Substitutions in a nanobody against a Pseudomonadales ferredoxin

Target ferredoxin: MNKVILTKRDGEKTEIEYTPGLSLMLAISNVYTPDPFAICGGCCSCATCHVYVTSSNEHLPPINDDEIFLLEDAGVRTENSRLSCQIIMTPELDGLEVTVAPEH

Starting nanobody: EVQLVESGGGLVRAGGSLRLSCAASLRGININDVTMGWFRQDPGKEREFVAAIRWSNGITSYPDSVKGRFTISKDNARNAVYLQMNNLKPEDTAVYYCAVLAFNRETGIAKTYWGQGTQVTVSS

Structure prediction before any mutation:
């Protein structure tokens, strides 16, 4: 329970654990620290925690205005782009599939 | 150093309300780097996430079990968070813990600080 399926920048898939109440960014950082990633520490002042959410999940919180602002100029943004620091994990997000966005 | 002081627990009938408070002393931690929240624990079970608020932008998160009944809020001046619990049910009975989840930018390590807990008992 409380697992995310993570695809790293090199394409490797792994299953990672998360703690409800902590951000998705923190769950990723515990096992995978590519450079750059999460440079601002999750204070929503950069876009280096950028991920693509590739699974459907009705419990995923909607994208917020801060995410939209920071992702607006990301050259690799897609319709699935999120800032992982802005996703506070809940038990209902078990099985979420995410891909770490390429360096930008 | 982090110190967390909870208050507001007690005994209430089903359908009632309680408001929990947690004051935080965050020596050496930038408050904009923290998420504060509430967890609860029944005896013999693991702690269950209840509510969280990201300090910097006020984004909140709740599991389905409390969504619509519980509201977390913050007081910037007092470095405090509150949990308003409405329409309480016997299954909400637990020890409620305040938590600070802080990220250290130099080490890249997240650390969780816990309060001592406050008992909430909901009688039928």
């Amino acid at each position: 329970m409380n697992k995310v399926i993570l695809t790293k920048r090199d394409g490797e898939k792994t299953e990672i654990e998360y703690t409800p109440g902590l951000s998705l960014m923190l769950a990723i950082s515990n096992v995978y620290t590519p450079d750059p990633f999460a440079i601002c520490g999750g204070c929503c002042s950069c876009a280096t925690c950028h991920v693509y959410v590739t699974s459907s999940n009705e419990h995923l919180p909607p994208i917020n205005d801060d995410e939209i602002f920071l992702l607006e100029d990301a050259g690799v943004r897609t319709e699935n782009s999120r800032l992982s620091c802005q996703i506070i994990m809940t038990p209902e997000l078990d099985g979420l599939e995410v891909t770490v966005a390429p360096e930008h | 150093e982090v110190q967390l002081v909870e208050s507001g627990g007690g005994l209430v009938r089903a359908g009632g309300s309680l408001r929990l408070s947690c004051a935080a002393s965050l020596r050496g931690i930038n408050i904009n780097d923290v998420t504060m929240g509430w967890f609860r624990q029944d005896p013999g079970k693991e702690r269950e996430f209840v509510a969280a608020i990201r300090w910097s932008n006020g984004i909140t998160s709740y599991p389905d079990s409390v969504k619509g009944r519980f509201t977390i809020s913050k007081d910037n001046a007092r470095n405090a968070v509150y949990l308003q619990m409405n329409n309480l049910k016997p299954e909400d009975t637990a020890v409620y813990y305040c938590a600070v989840l802080a990220f250290n930018r130099e080490t890249g390590i997240a650390k969780t600080y816990w309060g001592q807990g406050t008992q909430v008992t909901v009688s039928s």

The site spans the target's loop residues Pro20 to Leu22, Ile39 to Cys44, His59, Asn64 and Ile88 to Glu92, along with helical Leu26, Asp66, Cys85 and Gln86. Numbering runs sequentially along each chain and follows no antibody scheme. All structures and binding outcomes here are computed, not measured. Each mutant carries a substitution in the nanobody and is compared with the parent sequence, the best design up to that point.

What does p.Arg54Leu do in CDR2?

Prediction: Binding is predicted to be much stronger, and this mutant becomes the parent sequence. Arginine hydrogen-bonds to the backbone of target Gly42 and Cys85, whereas leucine lies against target Gln86 and Ile88. Nanobody Ala52 also gains contact with target Ile88, Asn57 a hydrogen bond to target Asp66, and Leu101 contact with target Leu26. A compact nonpolar side chain probably lets the surrounding surfaces fit together better.

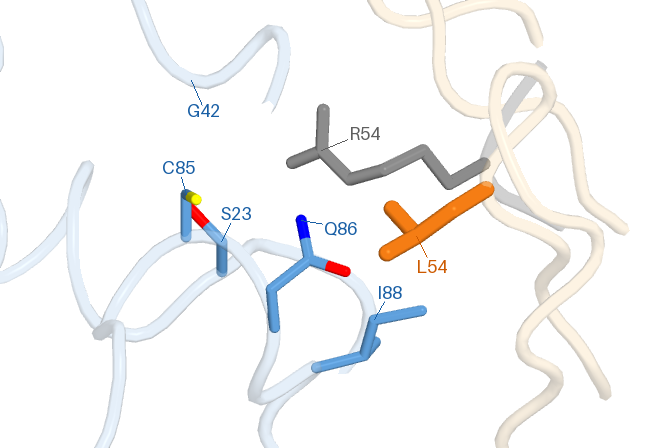
The p.Arg54Leu substitution near target Gly42, Cys85, Gln86 and Ile88, with the old side chain gray, the new one orange and target residues blue. Only one of the repeated predictions is pictured each time, with dashes for its possible hydrogen bonds; the text goes by what most predictions agree on, which may be fewer bonds.

How does p.Ser61Pro, also in CDR2, fare?

Prediction: The modelled interaction gets much weaker. Serine touches target Ile88 and hydrogen-bonds to its backbone, but the mutant cannot be placed reliably. Proline has no hydrogen-bond donor and restricts the backbone, and either could matter.

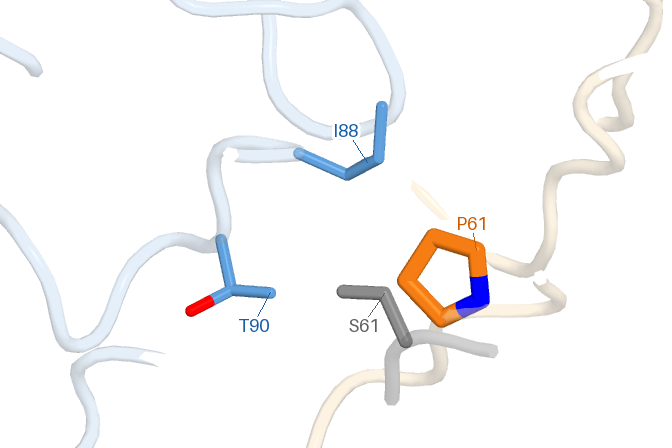
Position 61 with p.Ser61Pro, beside target Ile88 and Thr90.

What follows from p.Asn57Trp in CDR2?

Prediction: It is predicted to destabilize the complex greatly. Asparagine's hydrogen bonds to target Asp66 and Gln86 give way to ring contacts with those residues and Cys44. Nanobody Leu54 loses target Ile88, and Ile59 loses target Asn64, suggesting that the bulky ring displaces its neighbours.

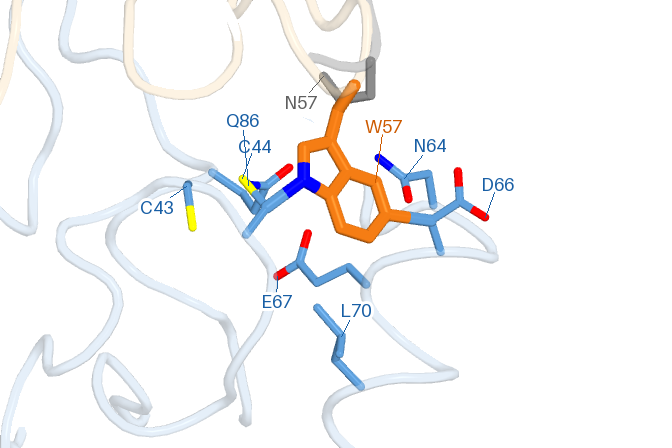
The p.Asn57Trp substitution among target Cys44, Asn64, Asp66 and Gln86.

What is the effect of p.Asn32Gln in CDR1?

Prediction: Predicted binding is essentially unchanged, so the parent sequence stays. Both amides only graze target Cys43. Nanobody Arg105 gains contact with target Cys40, without evident benefit.

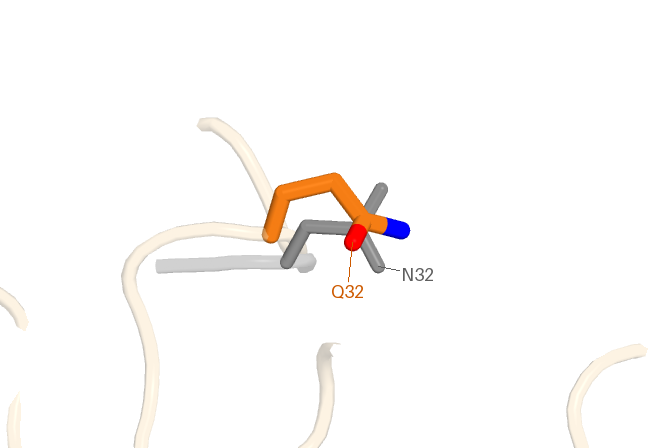
The p.Asn32Gln substitution, with no target residue near enough to draw.

What happens with p.Leu54Val?

Prediction: Predicted binding is far weaker. Valine keeps target Ile88 but no longer reaches Gln86, while nanobody Ala52 and Leu101 lose their contacts with target Ile88 and Leu26, respectively. Nonpolar character alone seems insufficient without leucine's reach.

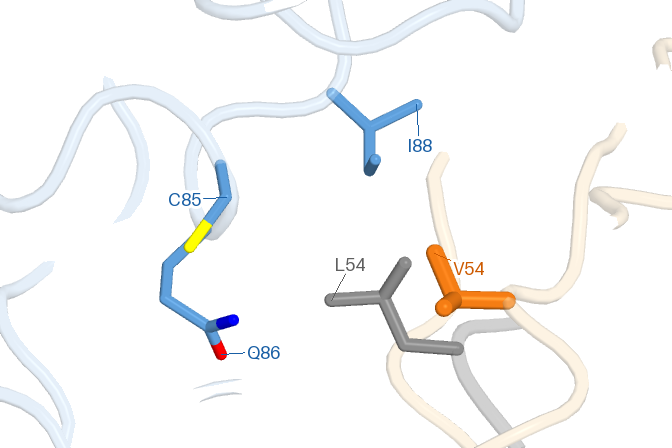
Position 54 with p.Leu54Val, beside target Cys85, Gln86 and Ile88.

How does the complex respond to p.Ile59Ser in CDR2?

Prediction: The substitution is predicted to weaken binding sharply. Isoleucine rests against target Asn64, whereas serine merely brushes Asn64, Gln86 and Ile88. The smaller side chain probably leaves a gap, which a new contact between nanobody Arg105 and target Cys40 does not offset.

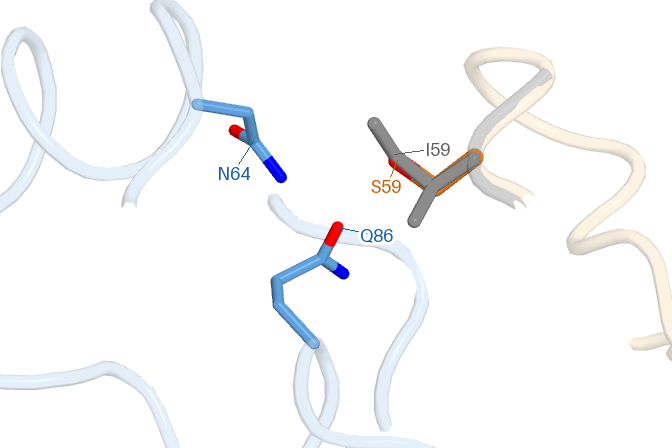
The p.Ile59Ser substitution near target Asn64 and Gln86.

What does p.Asn57His do?

Prediction: The modelled interaction gets far weaker. No dependable binding arrangement emerges to replace the one in which asparagine bonds to target Asp66 and Gln86. Histidine can form hydrogen bonds, but its ring may present them in an unsuitable geometry.

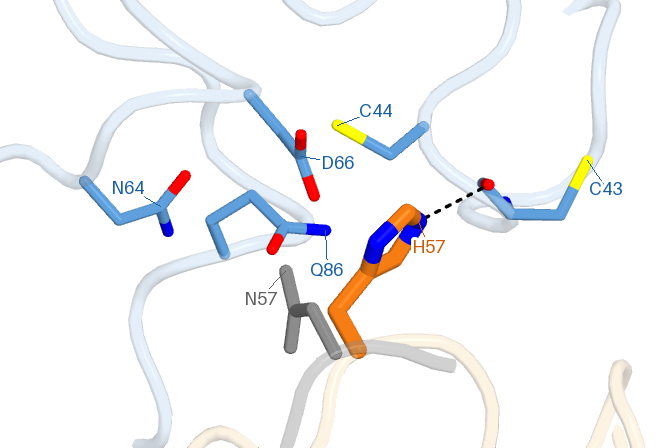
Position 57 with p.Asn57His, near target Asn64, Asp66 and Gln86.

How does p.Leu54Phe compare with the parent sequence?

Prediction: Predicted binding is weaker. Phenylalanine contacts target Gln86 and Ile88 as leucine does, but nanobody Ser61 loses its hydrogen bond to the target's Ile88 backbone. The larger ring may shift CDR2 out of its preferred fit.

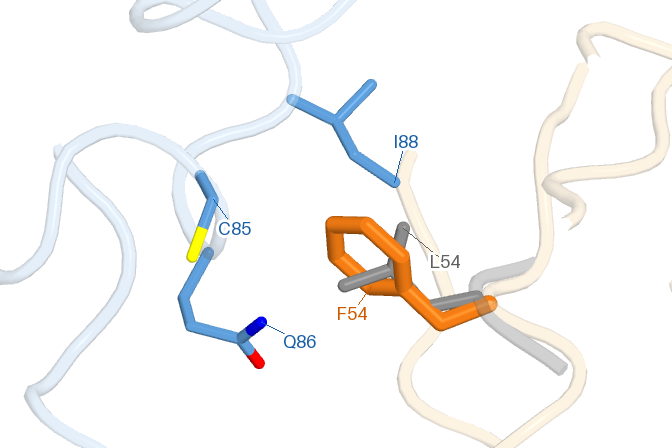
The p.Leu54Phe substitution beside target Cys85, Gln86 and Ile88.

What comes of p.Ala52Val in CDR2?

Prediction: It is predicted to destabilize the complex. Valine retains alanine's contact with target Ile88 and adds Gly21, and nanobody Phe49 reaches target Thr90. However, nanobody Ser61 loses its bond to the Ile88 backbone, so the added bulk may crowd this patch despite making new contacts.

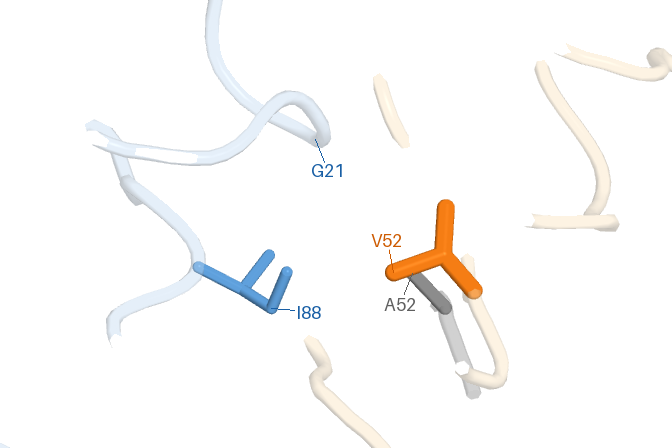
Position 52 with p.Ala52Val, near target Gly21 and Ile88.

What is expected of p.Arg105Met in CDR3?

Prediction: The modelled interaction gets weaker. Arginine hydrogen-bonds to the backbone of target Cys40 and leans on Cys43, while methionine simply lies against Cys40 and Gly41. This target loop appears to favor a side chain that can donate a hydrogen bond.

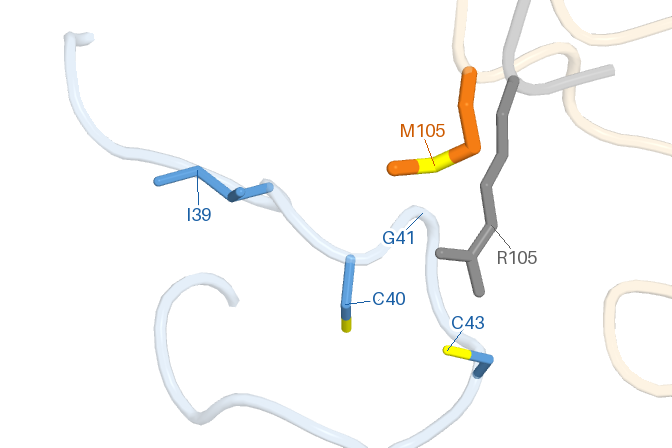
The p.Arg105Met substitution beside target Ile39, Cys40, Gly41 and Cys43.

How does p.Ser61Met fare?

Prediction: Predicted binding is much weaker. Methionine touches target Pro61, Ile88 and Thr90 but cannot reproduce serine's hydrogen bond to the Ile88 backbone. Nanobody Arg105 gains contact with target Cys40, yet a long side chain at position 61 seems too costly.

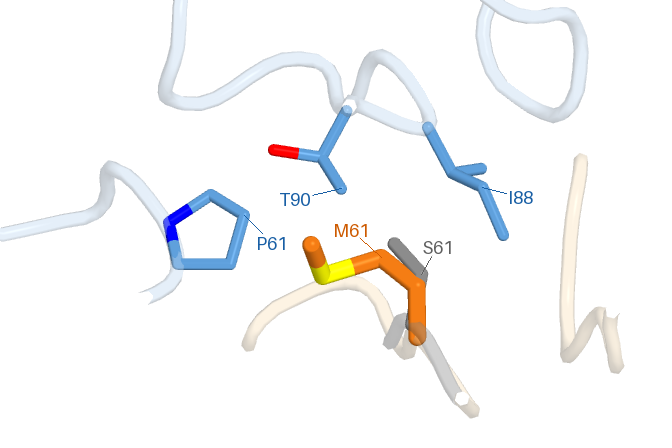
Position 61 with p.Ser61Met, among target Pro61, Ile88 and Thr90.

What does p.Leu101Val do in CDR3?

Prediction: It is predicted to strengthen binding, and the mutant becomes the parent sequence. Leucine contacts target Leu22 and Leu26, whereas valine keeps only Leu22, and nanobody Phe103 gains target Met25. The shorter side chain may let CDR3 settle differently against this hydrophobic patch, though the contacts do not fully explain the gain.

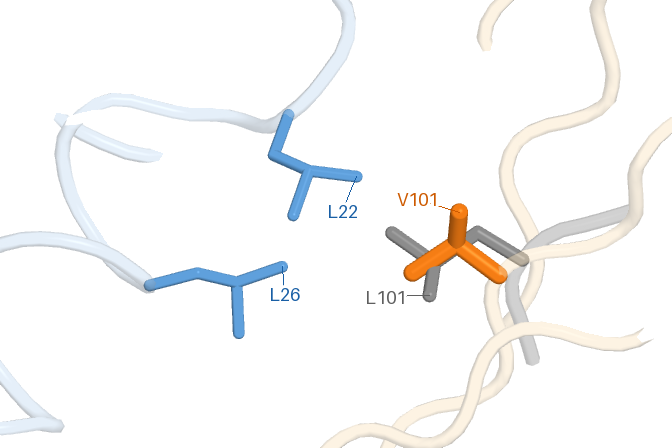
The p.Leu101Val substitution beside target Leu22 and Leu26.

What happens with p.Ser61Lys?

Prediction: The complex is predicted to be greatly destabilized. The mutant has no trustworthy placement, in contrast to serine's close, hydrogen-bonded fit against target Ile88. Together with proline and methionine, lysine suggests that this spot suits a small polar residue.

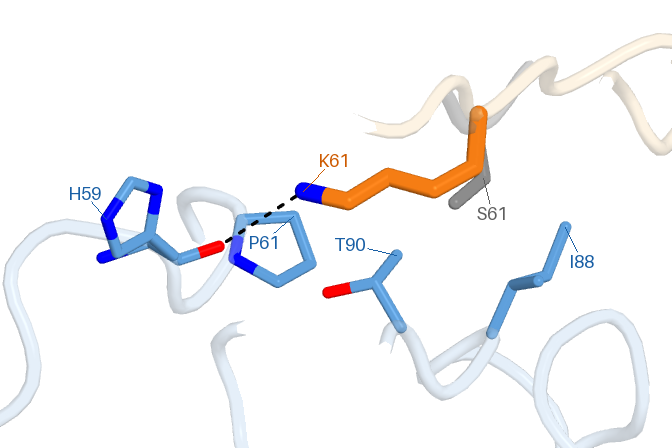
Position 61 with p.Ser61Lys, near target His59, Pro61, Ile88 and Thr90.

What is the effect of p.Asn57Asp?

Prediction: Predicted binding is far weaker. The mutant's position on the target becomes uncertain. Aspartate matches asparagine in size, but it lacks the amide donor and would bring a negative charge close to target Asp66. All the replacements tried here point to a need for a small, neutral amide.

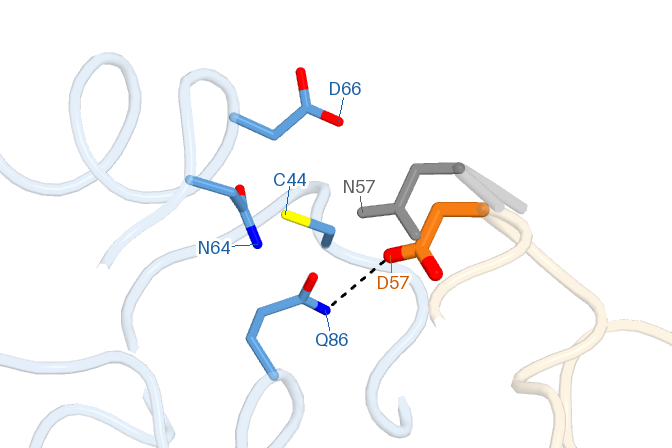
The p.Asn57Asp substitution near target Asn64, Asp66 and Gln86.

How does p.Lys111Thr in CDR3 compare?

Prediction: The modelled interaction stays about the same, and the substitution is not carried forward. Neither lysine nor threonine engages the target consistently, which probably explains why removing the charge matters so little.

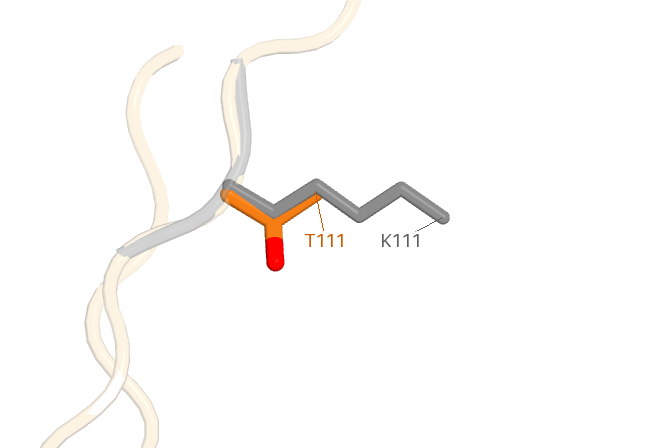
The p.Lys111Thr substitution, with no target residue within drawing range.

What follows from p.Leu54Glu?

Prediction: It is predicted to weaken binding severely. Leucine's fit against target Gln86 and Ile88 is replaced by no convincing arrangement. Burying a carboxylate beside Ile88 would be costly, consistent with leucine also outperforming charged arginine here.

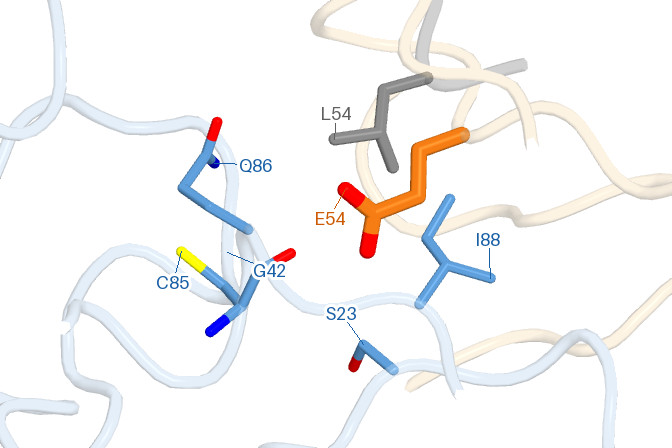
Position 54 with p.Leu54Glu, near target Gly42, Cys85, Gln86 and Ile88.

What does p.Asn32Asp do?

Prediction: Predicted binding is about equal, and the parent sequence is retained. Like asparagine and glutamine, aspartate makes only glancing contact with target Cys43, so this position seems tolerant of polar alternatives.

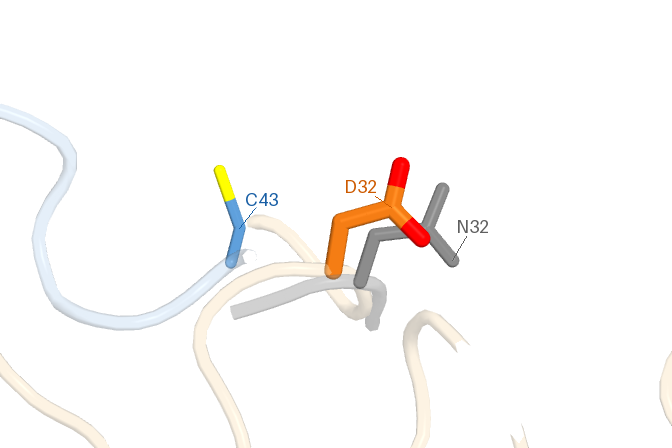
The p.Asn32Asp substitution beside target Cys43.

How does p.Asp33Val in CDR1 fare?

Prediction: The substitution is predicted to stabilize the complex and is carried forward. Aspartate skims target Cys43, while valine has no persistent target contact. Around it, nanobody Asn32 now rests on target Cys43, Val34 on Gly42 and Phe39 on Gly21. Meanwhile, nanobody Ala52 loses target Ile88, Ser61 loses its bond to that residue's backbone, and Val101 loses target Leu22. The benefit therefore looks indirect, perhaps because removing the charge lets CDR1 sit closer.

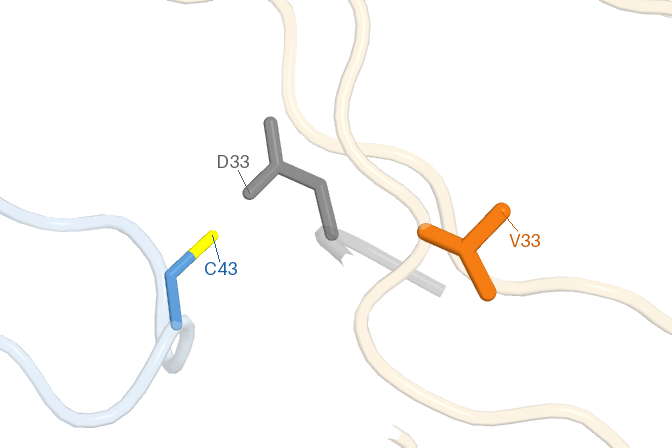
Position 33 with p.Asp33Val, near target Cys43.

The best design overall combines p.Arg54Leu, p.Leu101Val and p.Asp33Val. Its interface is modelled with confidence, and its predicted binding is much stronger than that of the starting nanobody.

Final nanobody: EVQLVESGGGLVRAGGSLRLSCAASLRGININVVTMGWFRQDPGKEREFVAAILWSNGITSYPDSVKGRFTISKDNARNAVYLQMNNLKPEDTAVYYCAVVAFNRETGIAKTYWGQGTQVTVSS

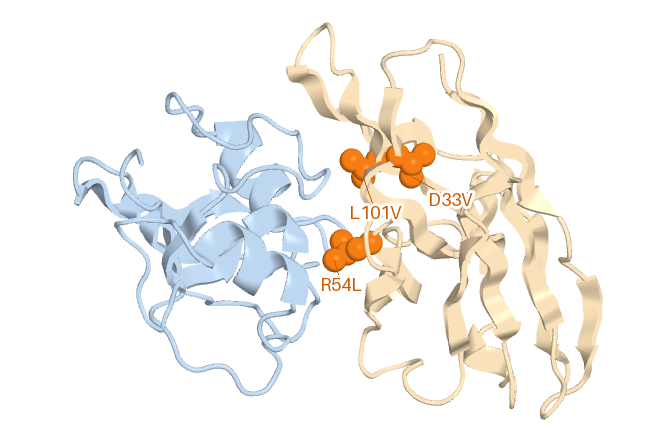
The whole final complex, with the target pale blue, the nanobody pale orange and side chains that differ from the start as orange spheres.

Against this target, the predictions favor a closely fitted CDR2. Nanobody position 54 prefers leucine against target Gln86 and Ile88, position 57 asparagine bonded to Asp66 and Gln86, and position 59 isoleucine against Asn64. Small residues suit positions 52 and 61, with Ser61 still touching target Ile88 in the final model even without its hydrogen bond.

Elsewhere, valine is favored at nanobody positions 33 and 101, the latter finally resting on target Leu26. Arginine is preferred to methionine at 105, although it is not among the final contacts. Nanobody Phe103 covers target Cys40, Gly41 and Cys43, while framework Phe39 and Phe49 meet target Gly21, Pro63 meets Pro91 and Asp64 meets Glu92, but none of these is tested by substitution. The changes tried at nanobody positions 32 and 111 make little difference. The predictions argue against charge or a different size at 54, rings or an acid at 57, shrinking 59, enlarging 52, and proline or long side chains at 61.